# Side-chain swaps at an antibody interface with a DUF600 protein

The surface covered by the antibody combined a helical face, a neighbouring stretch of strands, and loops at the edges. It belonged to a DUF600 family protein from Actinopolymorpha, whose sequence here may represent a single domain. The binder was an Fv, made of a heavy and a light variable domain. All structures and effects on binding came from computation, and none was measured.

Target sequence: MADQADLYQQIGQALVDELPEDGWESVKVTCYMVTVVTEFRGTLVRSGGEEDFTPPAATIYYPFKQLREETYEPGKGAWFTATFRMSATGSFSIDYDYDSKPDLRPEPLDETWFDDLETYPRDPELIPAWMPRPDR

Starting antibody: VH: QVQLVQSGAEVKKPGSSVKVSCKASGGSFRKYAYSWVRQAPGQGLEWMGGILLIRGITNYAQKFQGRVTITADESTSTAYMELSSLRSEDTAVYYCAREGFLALSGDKIWGQGTMVTVSS VL: DIQMTQSPSTLSASVGDRVTITCRASRDVINFLAWYQQKPGKAPKLLIYLAYYLQSGVPSRFSGSGSGTEFTLTISSLQPDDFATYYCQQFDEDGIYTFGGGTKVEIK

Here is the predicted structure of the unmutated complex.
Amino acid sequence: MADQADLYQQIGQALVDELPEDGWESVKVTCYMVTVVTEFRGTLVRSGGEEDFTPPAATIYYPFKQLREETYEPGKGAWFTATFRMSATGSFSIDYDYDSKPDLRPEPLDETWFDDLETYPRDPELIPAWMPRPDR
Amino acid sequence: QVQLVQSGAEVKKPGSSVKVSCKASGGSFRKYAYSWVRQAPGQGLEWMGGILLIRGITNYAQKFQGRVTITADESTSTAYMELSSLRSEDTAVYYCAREGFLALSGDKIWGQGTMVTVSS
Amino acid sequence: DIQMTQSPSTLSASVGDRVTITCRASRDVINFLAWYQQKPGKAPKLLIYLAYYLQSGVPSRFSGSGSGTEFTLTISSLQPDDFATYYCQQFDEDGIYTFGGGTKVEIK
């Protein structure tokens, strides 16, 4: 379906709207998400190197949330970290991490992890050892 | 809802130039990438170049570098392609196409095409 | 500019046949590849984008596969409406697009 492409375009357009008109080569946005607990971090690459970039969180939250729903893998669950990269010429990539602990600060409450497992079930053998579980 | 309407057919002499217009309707013009693609009779598709308005970037295929100029007028929501030093081999249908900022991610819209005939 | 080699250039097939068309890029394009269908006198129609995704309104008998340098368009059971010319198109990170040479699918 065209739904993922529309979500990519929404993310890309929102980033371009916040970036300088010129002088950047690429941007990286990392999304950490567990239920409603979400954090975005951004990096902008210029000719002089990398610098911090504040992503437009309010505008890109919905597309990333929908991508998380669309990329849910039965048994494996939903990813906790997504990395979106975009170049000045319109190339892009997105990578999902289903298993590594997301770098959320502060640490989410145990209930947040329980709620996420309820919404996005995983086979017990595929729940990461670091992840809080309601039966432990 | 969004349409791309191109200017009408043209007959040109070798050595002259042609400028084809592509007017976008029904949406924001600046947010999109506009490409020009041609097709000679009985031949395949050739990407000529494109413009990425929000970045102010114009790219051209190596084959057309130096002969093609792609521009846009945001006030009229119109993209233009100008091809100079025309030859008989430039006889083709010229299409404009629009897509979002991210390349090859769907939602590509095409104009109706403009026939350009180059003959002496 | 990346070179795209599309094969075969012409393919004869009957209604109901499984049809496979291949594009090879001169270097890795990841999944930045699209497939188009074109009928005489008409603008191209997008079928598949980002190598795998079916454009809205395109029948499910069309599918895309491959990555990197080699890509395939498959029509699982050819229909009368599918006799047309097919093109692949890739995107280079320098902002350059390239079409394959095309594959004309004809009635056997």
């Amino acid at each position: 379906m065209a739904d993922q492409a529309d979500l990519y375009q929404q993310i890309g357009q929102a980033l371009v709207d916040e970036l300088p008109e010129d002088g950047w080569e690429s941007v990286k946005v990392t999304c950490y998400m567990v239920t409603v607990v979400t954090e975005f971090r951004g990096t902008l690459v210029r000719s002089g190197g990398e610098e911090d970039f504040t992503p437009p969180a309010a505008t890109i939250y919905y597309p990333f949330k929908q991508l998380r729903e669309e990329t849910y893998e039965p048994g494996k669950g939903a990813w906790f970290t997504a990395t979106f990269r975009m170049s000045a010429t319109g190339s892009f990539s997105i990578d999902y991490d289903y298993d590594s602990k997301p770098d959320l600060r502060p640490e989410p409450l145990d209930e947040t992890w329980f709620d996420d497992l309820e919404t996005y079930p995983r086979d017990p053998e595929l729940i990461p050892a670091w992840m809080p579980r309601p039966d432990r | 809802q969004v349409q791309l309407v191109q200017s009408g057919a043209e007959v040109k002499k070798p050595g002259s130039s042609v400028k084809v217009s592509c007017k976008a309707s029904g949406g924001s013009f600046r947010k999109y990438a506009y490409s020009w693609v041609r097709q000679a009779p009985g031949q395949g598709l050739e990407w000529m170049g494109g413009i990425l308005l929000i970045r102010g970037i114009t790219n051209y295929a190596q084959k057309f570098q130096g002969r093609v100029t792609i521009t846009a007028d945001e006030s009229t929501s119109t993209a233009y392609m100008e091809l100079s030093s025309l030859r008989s081999e430039d006889t083709a249908v010229y299409y404009c196409a629009r897509e979002g900022f991210l390349a090859l991610s769907g939602d590509k819209i095409w104009g109706q095409g403009t026939m350009v005939t180059v003959s002496s | 500019d990346i070179q795209m080699t599309q094969s075969p250039s012409t393919l004869s097939a009957s209604v109901g046949d499984r049809v496979t068309i291949t594009c090879r890029a001169s270097r890795d394009v990841i999944n930045f590849l699209a497939w188009y269908q074109q009928k005489p006198g008409k603008a191209p129609k997008l079928l598949i984008y980002l190598a795998y995704y079916l454009q809205s309104g395109v029948p499910s008998r069309f599918s895309g596969s491959g990555s990197g340098t080699e890509f395939t368009l498959t029509i699982s059971s050819l229909q009368p409406d599918d006799f047309a010319t097919y093109y692949c198109q890739q995107f280079d990170e320098d902002g350059i697009y390239t079409f394959g040479g095309g594959t004309k699918v004809e009635i056997k």

Numbering runs sequentially along each chain and follows no antibody convention. Residues labelled heavy or light belong to the binder.

In the starting model, CDR-H3 occupied the middle of the site. Heavy Leu102 lay among the target's Tyr8, Gln9, Gly12, Phe84, Met86 and Phe92, while heavy Phe101 rested on target Val16, Met86 and Gly90. To one side, heavy Arg30 and Arg55 reached the target loop around Glu21. The light chain covered target Ala5 and the stretch from Thr89 to Phe92.

Each mutant was built from, and compared with, the working design, meaning the best sequence up to that point.

## Light Q55K and S56G

Swapping light Q55K and S56G together was predicted to boost binding. Neither original CDR-L2 residue had held a steady contact with the target. Light Lys55 now lay against target Asp3 and formed a salt bridge with it, and the backbone of light Gly56 hydrogen-bonded to the same aspartate. Elsewhere, heavy Arg55 gained a hydrogen bond to the backbone of target Ala88, and heavy Leu52 lost its packing on target Thr89.

A long, positive side chain suits an exposed carboxylate, and glycine may have helped the backbone turn toward it. The shares of the two swaps could not be separated, and both entered the working design.

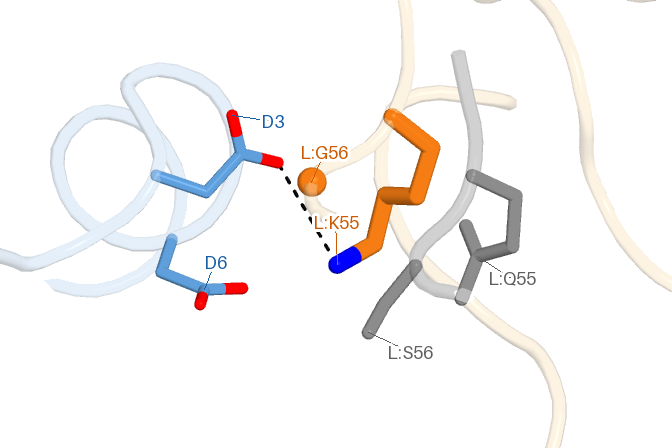
Light Q55K and S56G near target Asp3 and Asp6, with old side chains in gray, new ones in orange and target residues in blue. The close-ups each come from a single predicted structure, whose polar contacts are dashed; a bond that most other predictions lack is treated as absent in the text.

## Heavy L102H and light G56N

Heavy L102H with light G56N was predicted to diminish binding sharply. The mutant could not be placed reliably on the target, so its new contacts were unknown. Heavy Leu102 had filled a largely hydrophobic pocket between helix and strands, where a polar histidine ring would probably fit poorly. Light G56N also altered the residue whose backbone held target Asp3, so either swap could have contributed. Neither was kept.

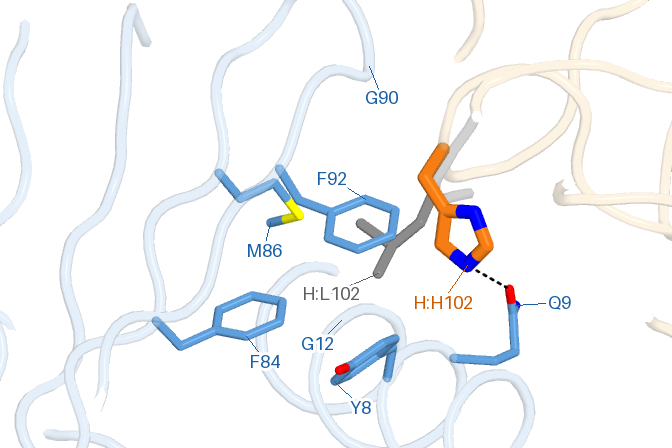
Heavy L102H among target Tyr8, Gln9, Gly12, Phe84, Met86 and Phe92.

## Heavy G100T

A large drop in predicted binding followed the single swap heavy G100T. The glycine had only grazed target Gln9 and Gln13, whereas threonine packed against Gln9. However, the backbone hydrogen bond from heavy Phe101 to target Gln9 disappeared, as did the bond from heavy Arg55 to target Ala88 and the salt bridge from light Lys55 to target Asp3.

A branched side chain so close to the helix probably shifted the loop, gaining a local contact at the expense of others. Glycine stayed.

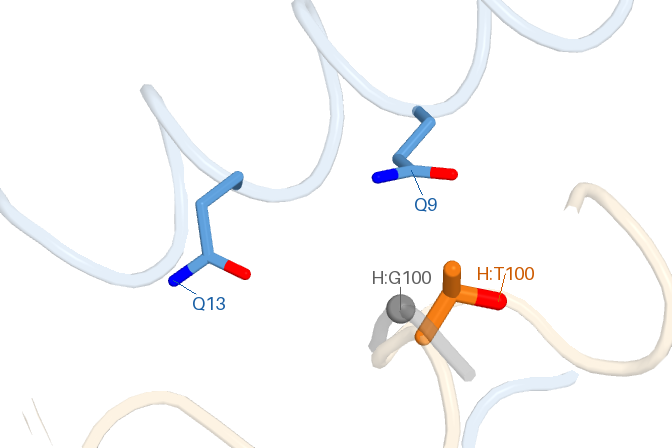
Heavy G100T beside target Gln9 and Gln13.

## Heavy L102N with light K55Q, G56S and I96P

The mutant combining heavy L102N with light K55Q, G56S and I96P was predicted to diminish binding greatly. No dependable pose emerged. Asparagine replaced the pocket-filling leucine with a polar amide, and the CDR-L2 swaps restored residues that had not engaged target Asp3. Light Ile96 had no lasting target contact, though proline could have reshaped CDR-L3. With several plausible causes tangled together, the set was discarded.

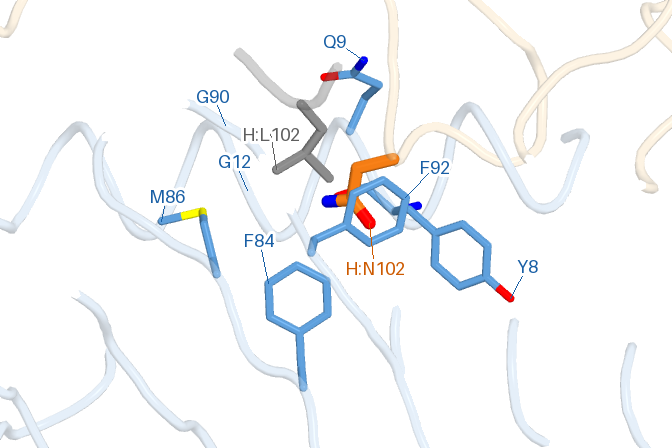
Heavy L102N, laid onto the earlier design's pose, among target Tyr8, Gln9, Phe84, Met86 and Phe92.

## Heavy G106A

Heavy G106A added just a methyl group and was predicted to diminish binding steeply. Glycine had brushed target Gln9, and alanine instead brushed target Ala5. The neighbouring heavy Ser105 lost both its hydrogen bond to target Gln9 and its packing on target Phe92, while heavy Arg55 let go of the target's Ala88 backbone.

Glycine permits tight spacing and backbone angles that other residues resist, and CDR-H3 may have needed one or both here. The swap was dropped.

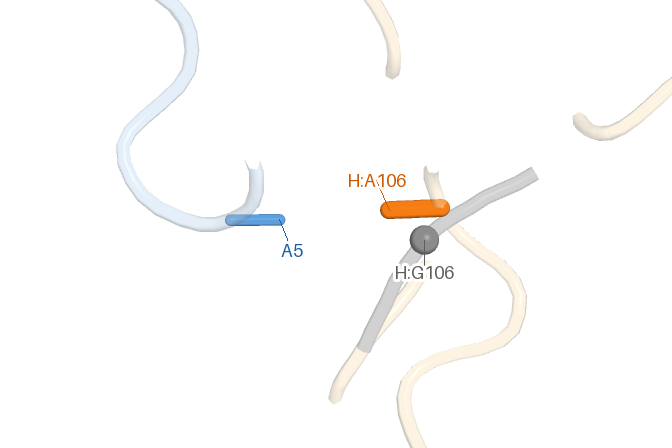
Heavy G106A near target Ala5.

## Heavy L52P, R55E, G100N and F101L

With heavy L52P, R55E, G100N and F101L, predicted binding was far weaker, and the bound arrangement was uncertain. Heavy Arg55 had hydrogen-bonded to the target backbone at Glu21, Trp24 and Ala88. Glutamate cannot donate such bonds and would bring negative charge to an acidic loop.

Heavy Phe101 had spread across target Val16, Trp24, Met86, Ala88 and Gly90, an area that leucine might cover less fully. The other swaps removed heavy Gly100 and put proline at heavy position 52, which had only skimmed target Ala88. No single cause could be assigned, and none of the swaps was retained.

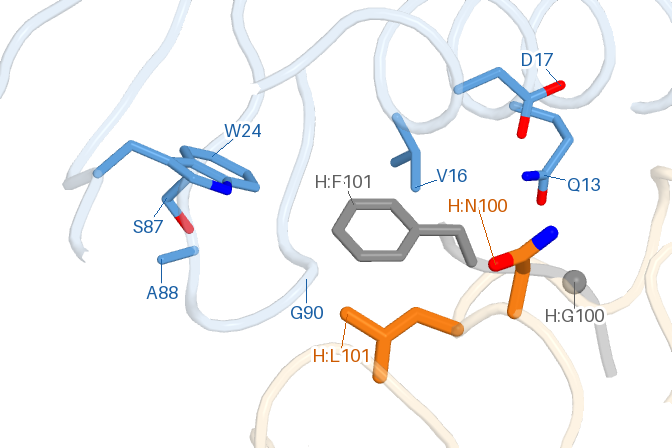
Heavy F101L and G100N near target Gln13, Val16, Trp24, Ala88 and Gly90.

## Heavy R55P and L102Y

Pairing heavy R55P with L102Y was predicted to diminish binding markedly, and left no trustworthy pose. Proline lacks the reach and hydrogen-bond donors that arginine had offered the target's Glu21 loop. Tyrosine is bulkier than leucine and carries a hydroxyl, so it may have overfilled the pocket or buried an unpartnered polar group. The two effects could not be told apart, and the working design was unchanged.

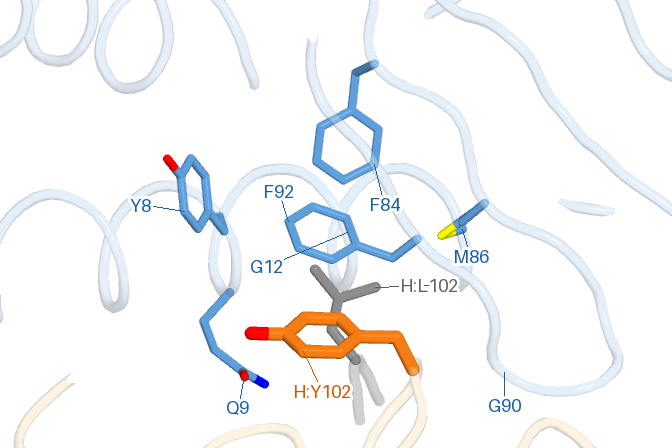
Heavy L102Y among target Tyr8, Gln9, Gly12, Phe84, Met86 and Phe92.

## Heavy L102N

On its own, heavy L102N was predicted to diminish binding severely. Again the antibody had no reliable placement, and this time one swap was sufficient. Asparagine resembles leucine in size and branching, so the likely problem was polarity: its amide would give up water to sit against target Phe84, Met86 and Phe92. A preference for a compact, nonpolar side chain also fitted the histidine and tyrosine mutants. Leucine remained.

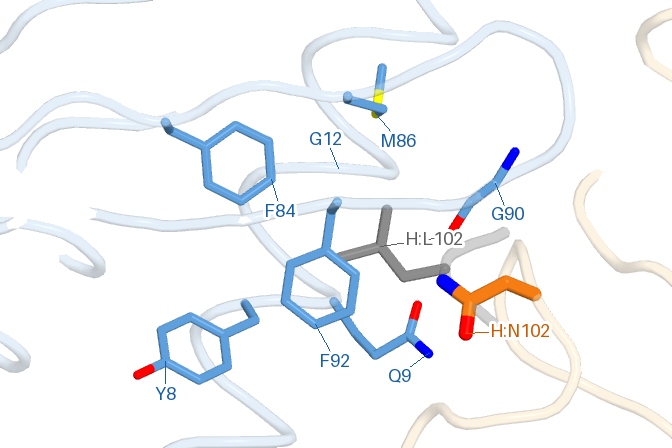
Heavy L102N, overlaid on the earlier design's pose, with target Tyr8, Gly12, Phe84, Met86 and Phe92.

## Light F91L

Light F91L, in CDR-L3, was predicted to boost binding. Phenylalanine had rested on target Thr89, Gly90 and Ser91, while leucine touched only Ser91. Light Lys55 gained packing on target Ala5, but hydrogen bonds were lost between heavy Lys31 and target Gln13, heavy Ser105 and target Gln9, and light Glu93 and target Thr89.

These contacts did not explain the gain, although a smaller side chain may have let the antibody settle more comfortably. Light Leu91 joined the working design.

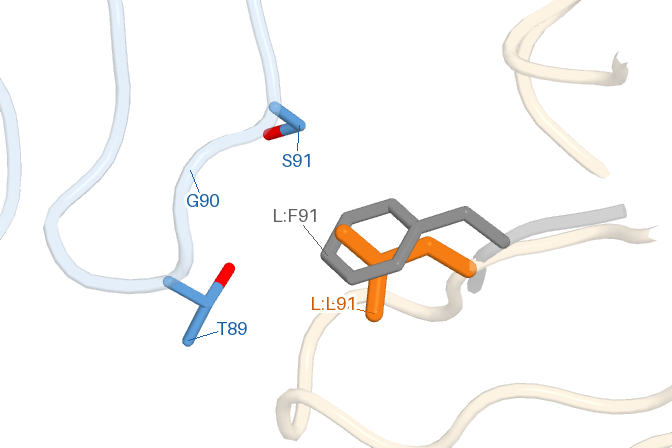
Light F91L beside target Thr89, Gly90 and Ser91.

## Light I30D and N31D

Light I30D and N31D left predicted binding essentially unchanged. Neither CDR-L1 position contacted the target steadily before or after, although light Leu91 lost its packing on target Ser91. The added negative charges were probably tolerated because they lay away from the target surface. The pair was not adopted.

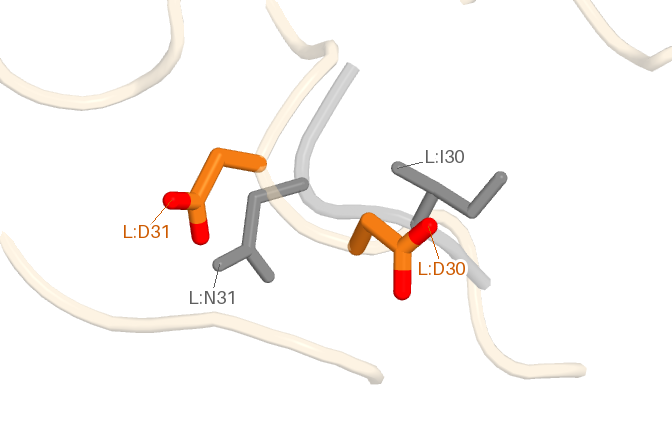
Light I30D and N31D, with no target residue close enough to be drawn.

## Heavy L53V, I54L and F101W with light F32L

Together, heavy L53V, I54L and F101W and light F32L were predicted to diminish binding greatly. The model gave no convincing complex. Heavy Leu53 had made no steady contact, but heavy Ile54 and Phe101 had both leaned on target Val16, and light Phe32 had covered target Ser91 and Phe92.

Every replacement was hydrophobic, which suggested that shape mattered too. Tryptophan may have crowded the centre, or light Leu32 may have covered the strand poorly, but neither was tested alone. All were rejected.

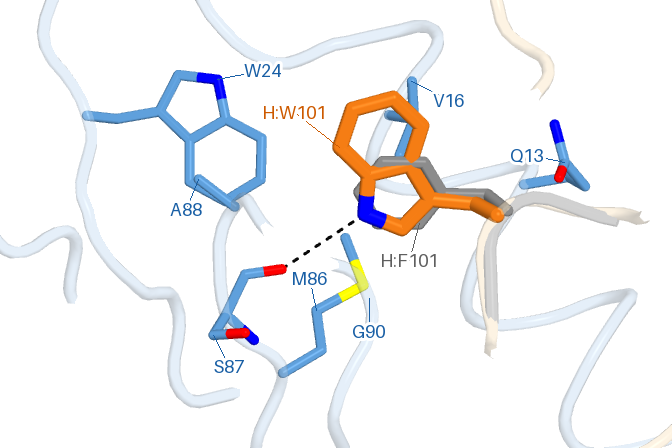
Heavy F101W near target Gln13, Val16, Trp24, Met86, Ala88 and Gly90.

## Heavy I57L and light I30D

Predicted binding held about level with heavy I57L and light I30D. Heavy position 57 traded a glancing contact with target Ala88 for one with Thr89, and light position 30 remained out of contact. A conservative swap at the rim apparently mattered little, and the working design stayed as it was.

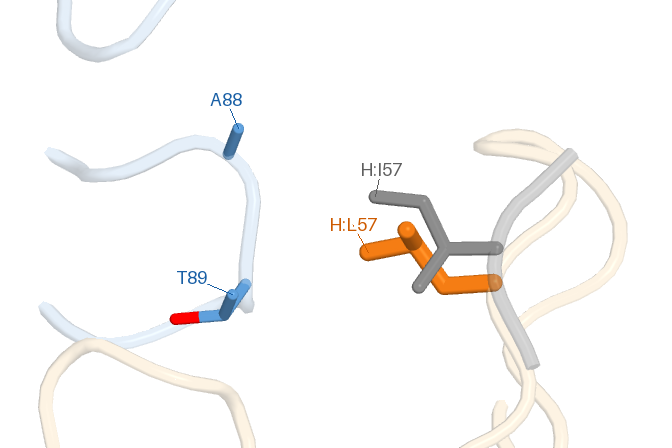
Heavy I57L near target Ala88 and Thr89.

## Heavy L53A and R55W with light E93D and G95L

Combining heavy L53A and R55W with light E93D and G95L was predicted to diminish binding substantially, with no credible pose to inspect. Heavy Arg55 had packed against target Glu21, Trp24 and Ala88 while bonding to the loop's backbone. Tryptophan could supply packing surface, but not arginine's charge or array of donors.

Heavy Leu53 had been out of contact, and light Glu93 and Gly95 had merely grazed target Thr89, though their swaps could still have altered loop shape. The cause remained unresolved, and the mutant was set aside.

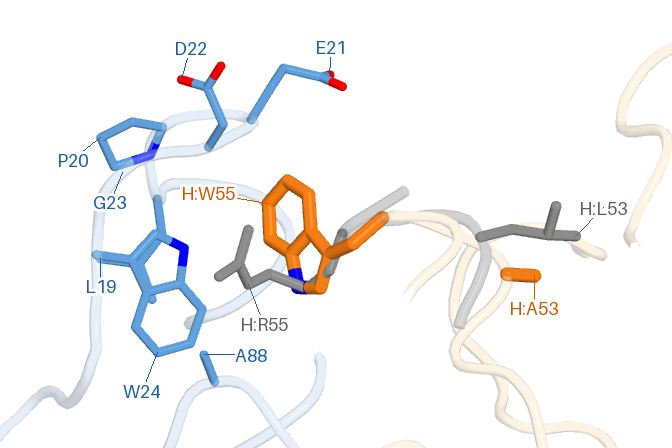
Heavy R55W and L53A near the target stretch from Leu19 to Trp24 and target Ala88.

## Heavy L52M and I54K with light F32W and L91R

Heavy L52M and I54K with light F32W and L91R produced a large fall in predicted binding. Light Arg91 made new hydrogen bonds to target Ser91 and the backbone of Thr89. However, light Trp32 kept only target Ser91, losing Phe92, and heavy Met52 loosened its contact with target Thr89. Heavy Lys54 still lay on target Val16, now bringing a charge near that nonpolar residue.

Packing was also lost between light Tyr49 and target Tyr8, and between light Lys55 and target Ala5. The new hydrogen bonds apparently did not compensate for the combined disruption, and nothing was carried forward.

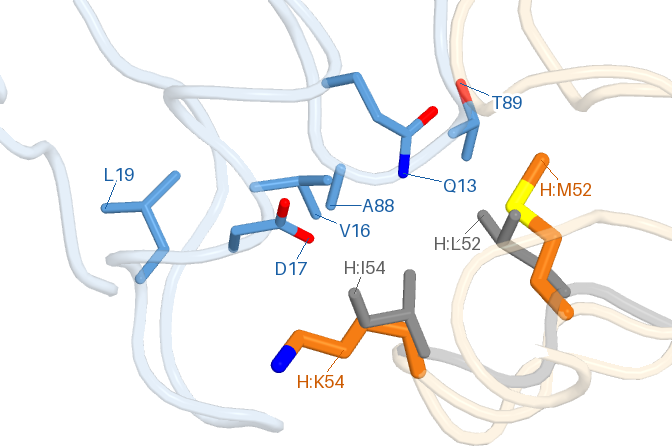
Heavy I54K and L52M near target Val16, Asp17, Ala88 and Thr89.

## Heavy I57L with light I30D, N31D and F32Y

Heavy I57L with light I30D, N31D and F32Y was predicted to boost binding. Light Tyr32 preserved phenylalanine's packing on target Ser91 and Phe92 and added a hydrogen bond to the backbone of target Gly90, as its hydroxyl allowed. Heavy Ser105 regained its bond to target Gln9. Heavy Leu57 only brushed target Thr89, and the two aspartates made no steady contact.

The other swaps had been neutral in earlier pairs, making tyrosine a plausible contributor. It was never tested alone, however, so the gain belonged to the whole set, which was kept.

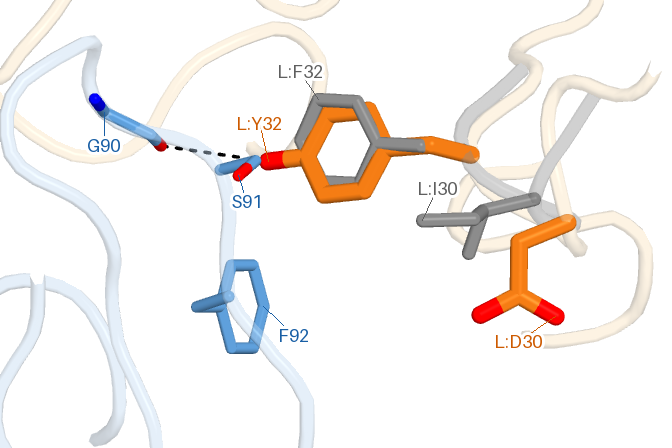
Light F32Y and I30D with target Gly90, Ser91 and Phe92.

## The resulting design

That mutant was the best overall, carrying heavy I57L and light I30D, N31D, F32Y, Q55K, S56G and F91L. Its interface was modelled with confidence, and its predicted binding far exceeded that of the starting antibody.

Final antibody: VH: QVQLVQSGAEVKKPGSSVKVSCKASGGSFRKYAYSWVRQAPGQGLEWMGGILLIRGLTNYAQKFQGRVTITADESTSTAYMELSSLRSEDTAVYYCAREGFLALSGDKIWGQGTMVTVSS VL: DIQMTQSPSTLSASVGDRVTITCRASRDVDDYLAWYQQKPGKAPKLLIYLAYYLKGGVPSRFSGSGSGTEFTLTISSLQPDDFATYYCQQLDEDGIYTFGGGTKVEIK

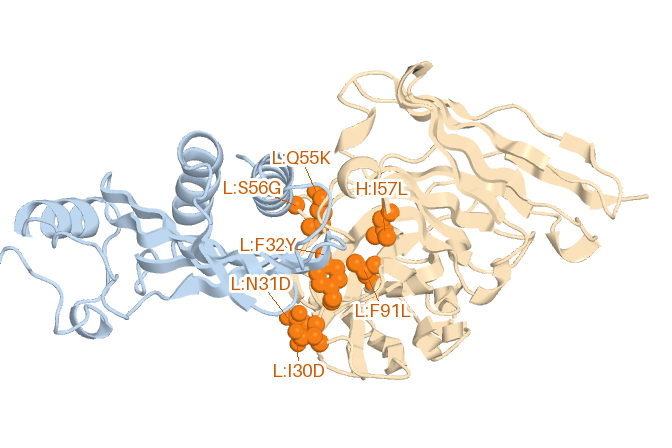
The whole final complex, with the target in pale blue, the binder in pale orange and side chains that differ from the start as orange spheres.

## What this target wanted from a binder

At the centre, the predictions favored a compact hydrophobic side chain, heavy Leu102, in the pocket lined by target Tyr8, Phe84, Met86 and Phe92. Heavy Phe101 and Ile54 covered target Val16 nearby, while heavy Gly100 and Gly106 appeared to let CDR-H3 keep its hydrogen bonds to target Gln9.

At the acidic edges, the favored design offered positive side chains: light Lys55 for target Asp3, supported by the light Gly56 backbone, heavy Lys31 for target Asp17, and heavy Arg30 and Arg55 for the target's Glu21 loop. Along target Gly90 to Phe92, it used light Tyr32 to combine packing with a hydrogen bond, and leucine was preferred to phenylalanine at light position 91.

The predictions argued most directly against a polar residue in the central pocket and against side chains at either CDR-H3 glycine. Replacing heavy Arg55 or Phe101 also looked risky, though both were changed only alongside other swaps. Heavy position 57 and light positions 30 and 31 tolerated the swaps tried there.